# Side-chain substitutions in a minibinder against a UbiC transcription regulator-associated domain

The starting design was a 91-residue minibinder directed at a UbiC transcription regulator-associated domain-containing protein from Actinomycetes. All structures were modelled, and all binding outcomes were predicted from those models rather than measured.

Target sequence: MVFIERLRYLGDLPLSLDLTYLVPDIGTEVLGHALESEDVFPLIEQVSGQPLGSASLALEAIPADPHTAATLQLPDGAALLMLERLTSLDDGRPVDLEYIRMRGDRITMRGSLTRSST

Starting binder sequence: MRTLTVEVEYGDWTMRLEIELDDFDDDMILTLAQIAIGEGARALLEAGGVPDGEELEMTAKVSVDDEEPEEYDVTAKMEDGRMDMEVTRRR

Two binder strands paired with the target through backbone hydrogen bonds: strand 2 along target Arg110 to Ser116, and strand 5 along target Gly53 to Leu59. Helix 1 lay against a largely hydrophobic surface, with an acidic stretch at its start near target Asp39. Below, residues belong to the binder unless assigned to the target.

## 1. Glu20 to Asp, Phe24 to Leu, Gln34 to Leu

Computationally, this variant bound far less favorably than the starting design. Leu34 in helix 1 still packed against target Leu57 but could not reproduce the glutamine's hydrogen bond to target Arg85, a plausible cost. Loop residue 24 kept target Leu10 and lost Leu15. Position 20 made no steady contact in either form.

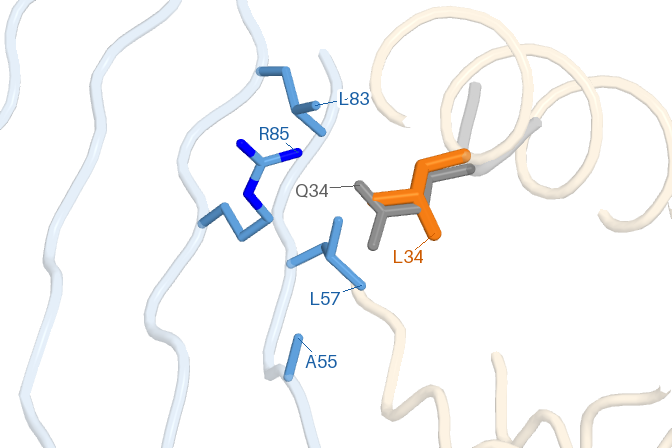
Gln34 to Leu near target Leu57 and Arg85, with the old side chain gray, the new one orange and target residues blue. These views use one predicted model apiece and draw its polar contacts as dashes; some don't hold up in repeat predictions, and the text doesn't count them.

## 2. Leu17 to Asn, Asp25 to Ser, Met28 to Gln

These substitutions pushed predicted binding upward and were carried forward. Asp25 had formed a salt bridge with target Arg8 but sat close to the like-charged target Asp39. Ser25 hydrogen-bonded to Asp39 instead, probably easing repulsion. Gln28 exchanged packing on target Leu15 and Met102 for a hydrogen bond to the target Tyr9 backbone, and Asn17 settled against target Met109.

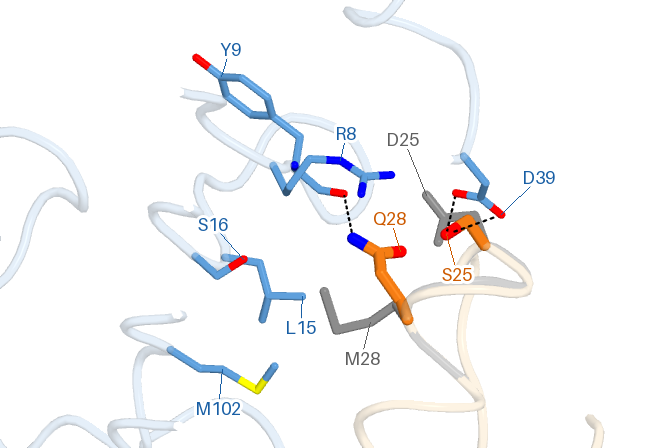
Met28 to Gln and Asp25 to Ser, with target Arg8, Tyr9, Leu15 and Asp39.

## 3. Gln28 to Val, Met85 to Phe

The pair was neutral with respect to predicted affinity and was not retained. Val28 gave up the hydrogen bond to target Tyr9. In strand 5, Phe85 preserved backbone pairing and packing with target Leu57 but lost contact with target Leu59. New packing between Leu32 and target Met102 may have compensated.

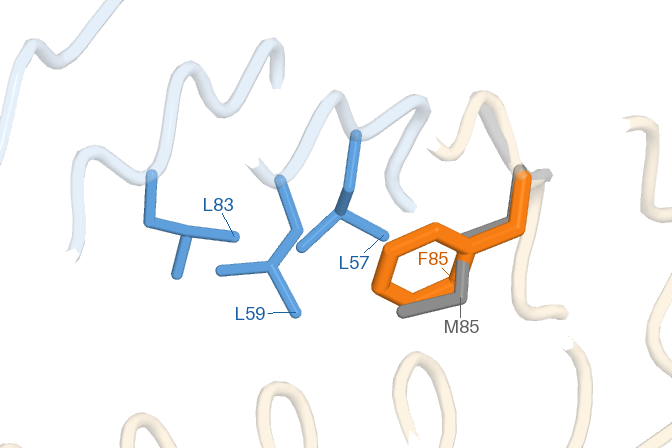
Met85 to Phe beside target Leu57, Leu59 and Leu83.

## 4. Asp26 to Asn, Gln34 to Ser, Asp84 to Glu

Evaluated against the target, this variant showed a loss in predicted affinity. Ser34 still hydrogen-bonded to target Arg85, but packed on target Leu83 in place of Leu57, suggesting that reach mattered as well as polarity. Asn26 lost a backbone hydrogen bond to target Asp39, while position 84 remained peripheral.

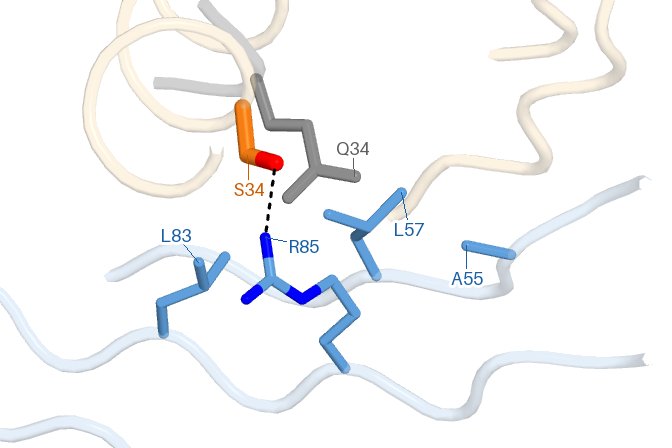
Gln34 to Ser among target Leu57, Leu83 and Arg85.

## 5. Ile19 to Val, Met83 to Val, Asp84 to Leu

For this combination the computed verdict was neutral, and the running best stood. The shorter Val19 kept target Met109 but no longer reached Ile107. Val83 retained its backbone bond to target Leu59 without the side-chain packing. Leu84 gained contact with target Ala58, possibly offsetting those losses.

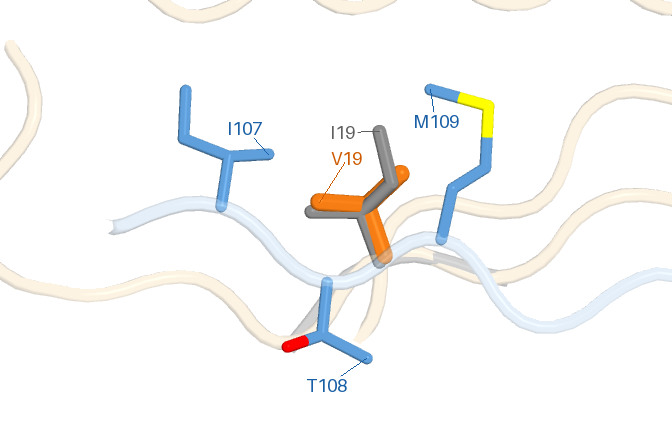
Ile19 to Val near target Ile107, Thr108 and Met109.

## 6. Glu18 to Lys, Glu20 to Tyr, Glu86 to Pro

The result was much poorer predicted binding. Pro86 lost the glutamate's hydrogen bond and packing with target Ser56, and proline, lacking an amide hydrogen, generally suits strands poorly. Lys18 kept its backbone bond to target Arg110, though a positive charge beside that arginine may have been unfavorable. Tyr20 found no steady partner.

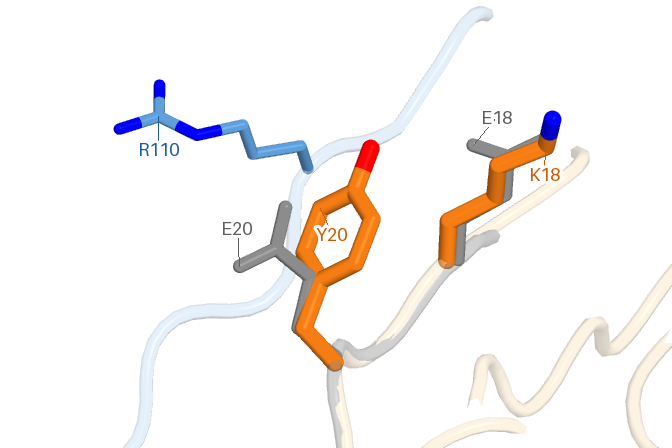
Glu18 to Lys and Glu20 to Tyr, with target Arg110.

## 7. Gln28 to Met, Met83 to Ile

In the models, this variant bound comparably to the running best and was set aside. Met28 replaced the hydrogen bond to target Tyr9 with packing on target Arg8 and Leu15, apparently an even exchange. Ile83 maintained backbone pairing with target Leu59 while losing side-chain contact with it.

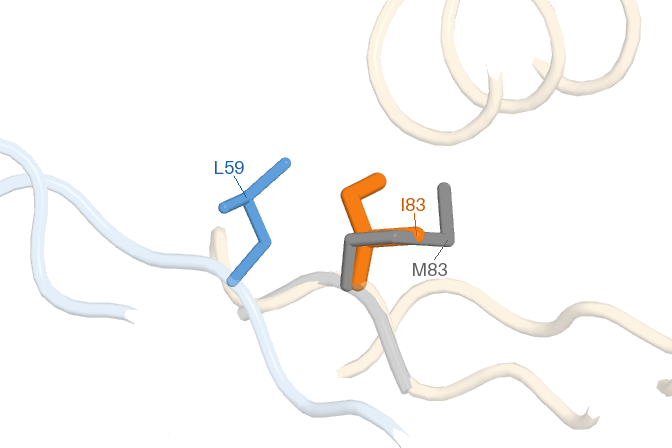
Met83 to Ile beside target Leu59.

## 8. Met1 to Ser, Glu86 to Gln

These substitutions raised predicted binding, and the variant became the running best. Gln86 hydrogen-bonded to and packed against target Ser56 just as glutamate had, without the charge. Neither terminal residue contacted the target steadily. The contacts therefore did not explain the gain.

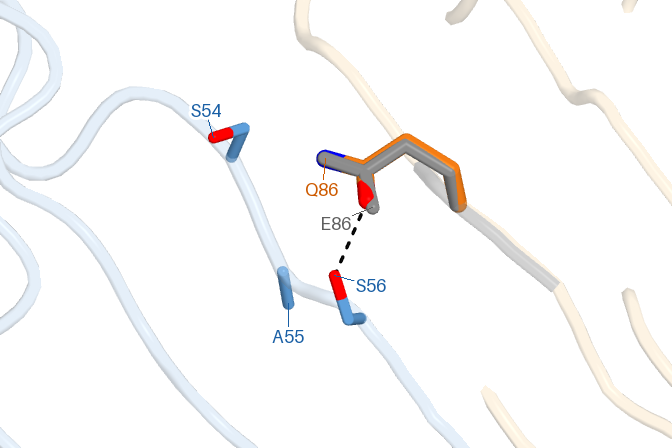
Glu86 to Gln alongside target Ser54, Ala55 and Ser56.

## 9. Asn17 to His, Glu39 to Ser, Met83 to Asn

This set sharply reduced predicted affinity. Target Met109 lost two partners, as His17 shifted to target Gly111 and the short Ser39 in helix 1 made no steady contact. Asn83 kept only its backbone bond to target Leu59. Valine and isoleucine had lost that same packing in neutral variants, so the likelier costs were uncovering Met109 or placing a polar group beside Leu59.

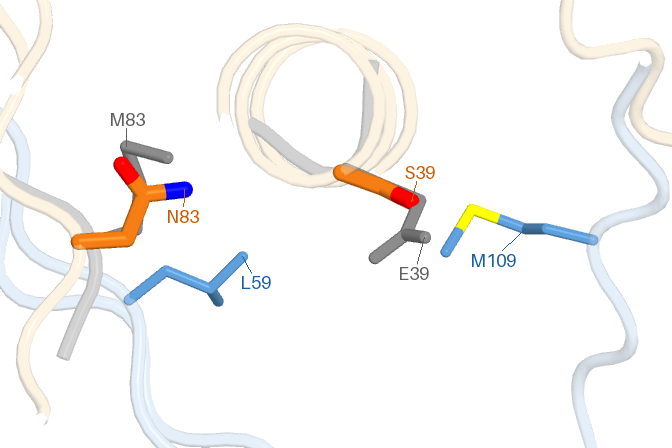
Met83 to Asn and Glu39 to Ser, with target Leu59 and Met109.

## 10. Ile35 to Lys, Arg82 to Glu, Met85 to Arg

This variant showed a large loss in predicted affinity, and no reliable bound arrangement emerged. In the running best, Ile35 sat among target Leu59, Leu81, Leu83 and Met102, Met85 packed on target Leu57, and Arg82 on target Ala58. Burying charges at 35 and 85 would be expected to be costly, although the new contacts could not be assessed.

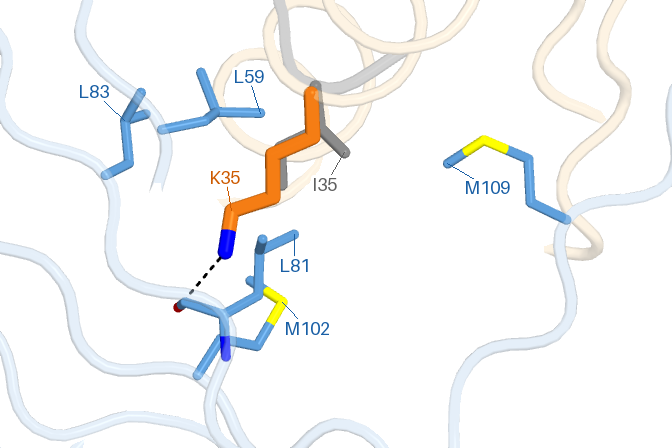
Ile35 to Lys, with target Leu59, Leu81, Leu83, Met102 and Met109.

## 11. Ser25 to Asp, Gln28 to Met, Gln86 to Glu

For these three reversions, the computed verdict was unfavorable. Asp25 regained its salt bridge with target Arg8 but again crowded target Asp39 with like charge, and Asp27 lost a backbone hydrogen bond to that residue. Met28 packed on target Leu15 and Met102, while Glu86 preserved the contacts with target Ser56.

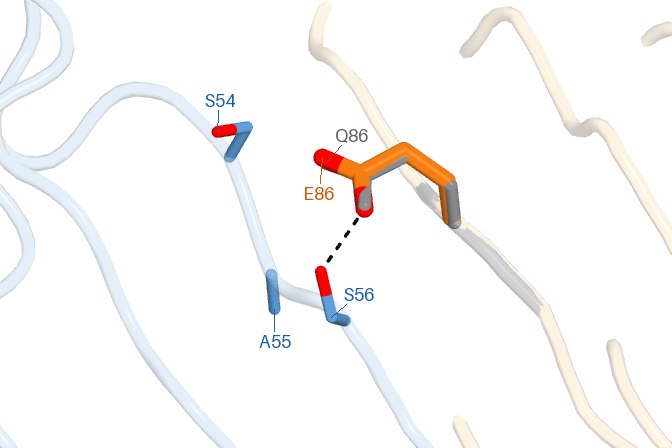
Gln86 to Glu near target Ser54, Ala55 and Ser56.

## 12. Gln28 to Met, Met83 to Ile, Gln86 to Glu

Predicted binding was essentially unaffected, and the running best stood. Met28 packed on target Arg8 and Leu15, and positions 83 and 86 kept their contacts with target Leu59 and Ser56. Because Met28 and Glu86 were tolerated here, Asp25 was the likeliest cause of the preceding loss, though position 83 also differed.

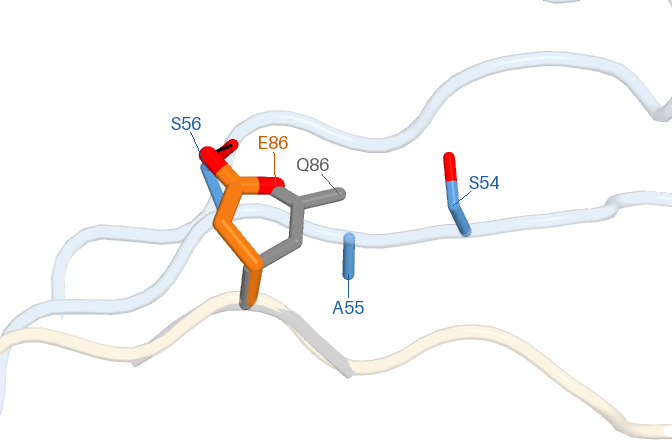
Gln86 to Glu opposite target residues Ser54 to Ser56.

## 13. Arg16 to Gly, Gln34 to Asn, Leu44 to Phe

Computationally, this variant bound less favorably than the running best. Asn34 retained contact with target Leu57 and Arg85, and Phe44 gained packing on target Leu113. Gly16 kept its backbone bond to target Ser112, but neighboring Met15 lost packing on target Gly111 and Ser112. Glycine's flexibility may have loosened strand 2.

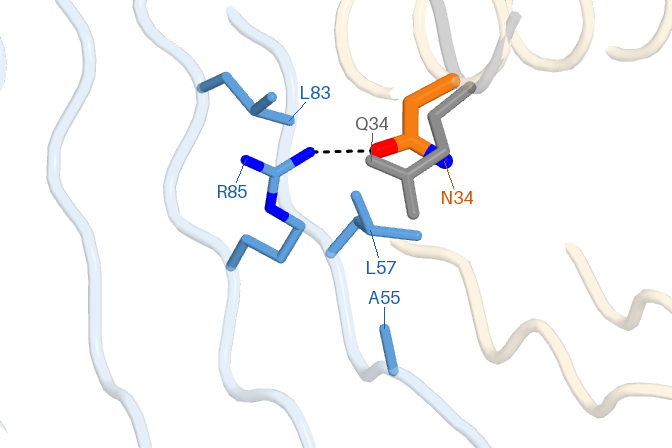
Gln34 to Asn near target Leu57, Leu83 and Arg85.

## 14. Glu18 to Asp, Gln28 to Leu, Arg82 to Ser

Together these drove predicted binding steeply downward. Ser82 only grazed target Ala58, on which arginine had packed. Asp18 kept the backbone bond to target Arg110, although aspartate generally favors strands less than glutamate does. Leu28 packed on target Leu15 while Phe24 lost that contact. These modest shifts did not fully explain so large a drop.

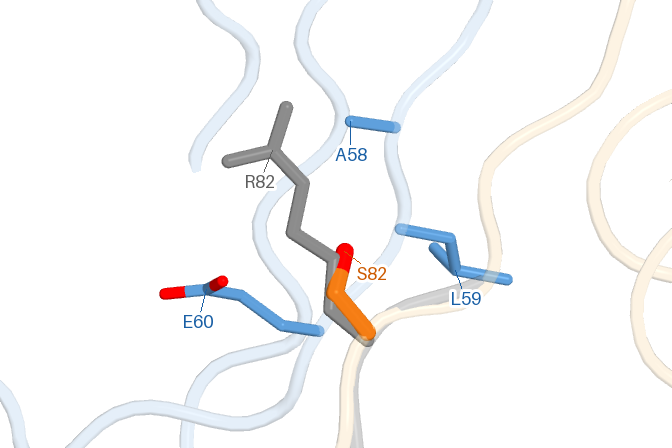
Arg82 to Ser beside target Ala58, Leu59 and Glu60.

## 15. Asp27 to Glu, Leu44 to Lys, Arg82 to Pro

The combination greatly reduced predicted affinity. Glu27 kept its hydrogen bonds to the target Val40 and Phe41 backbone and reached target Arg6, but approached target Glu98 as well as Asp39, which probably added repulsion. Lys44 lost a marginal contact with target Leu113. Pro82 still packed on target Ala58 but may have distorted strand 5, where Met83 lost packing on target Leu59.

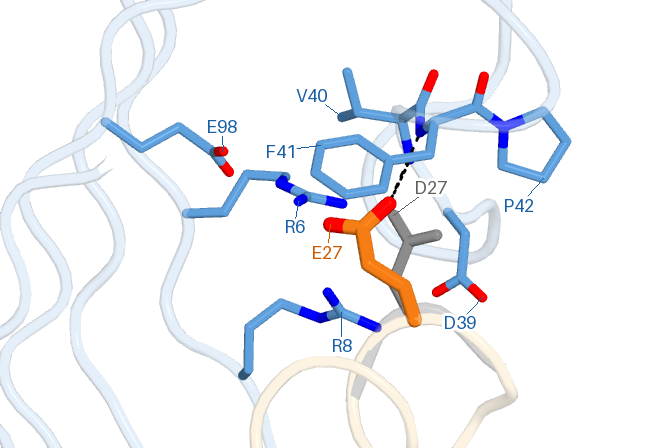
Asp27 to Glu among target Arg6, Asp39, Val40, Phe41 and Glu98.

## 16. Phe24 to His, Asp84 to Leu, Val87 to Ile

This variant showed a gain in predicted affinity and was retained. Ile87 kept the backbone bond to target Ala55 and offered a larger hydrophobic side chain to target Leu57. Leu84 added packing on target Ala58, as it had in neutral variant 5. His24 kept target Leu10 but lost Leu15. Better packing along strand 5 was a plausible explanation, though no substitution was isolated.

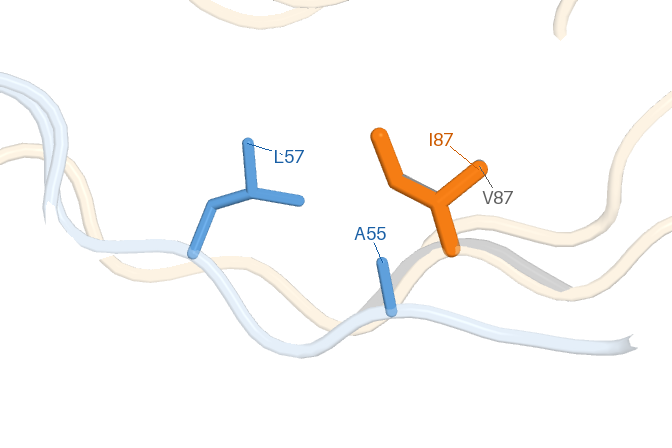
Val87 to Ile beside target Ala55 and Leu57.

## What the predictions favor

Variant 16 was the best overall, with a confidently modelled interface and far better predicted binding than the starting design. It combined the substitutions from variants 2, 8 and 16.

Final binder sequence: SRTLTVEVEYGDWTMRNEIELDDHSDDQILTLAQIAIGEGARALLEAGGVPDGEELEMTAKVSVDDEEPEEYDVTAKMEDGRMLMQITRRR

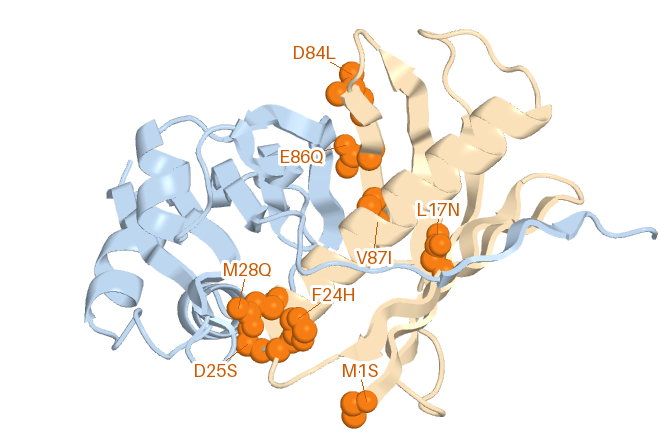
The final complex, with the target pale blue, the binder pale orange and side chains that differ from the start as orange spheres.

The predictions favored a binder that paired with both target strands and covered the hydrophobic surface between them. That meant nonpolar side chains at 35, 83, 85 and 87, around target Leu57, Leu59, Leu81 and Leu83, and continued coverage of target Met109 by Asn17, Ile19 and Glu39. Gln34 suited the boundary, combining packing on target Leu57 with a hydrogen bond to target Arg85. Near target Asp39, the models preferred a small neutral hydrogen-bonding residue at 25, with Asp27 engaging the adjacent target backbone. Arg82 formed a salt bridge with target Glu84 in the final model, and every variant replacing it fared far worse. Position 28 accepted several side chains, and 86 accepted glutamine or glutamate.

The predictions argued against charges on the hydrophobic surface, extra acidity near target Asp39 and Glu98, and proline or glycine in the pairing strands. Because every variant combined substitutions, these position-level preferences remained inferences.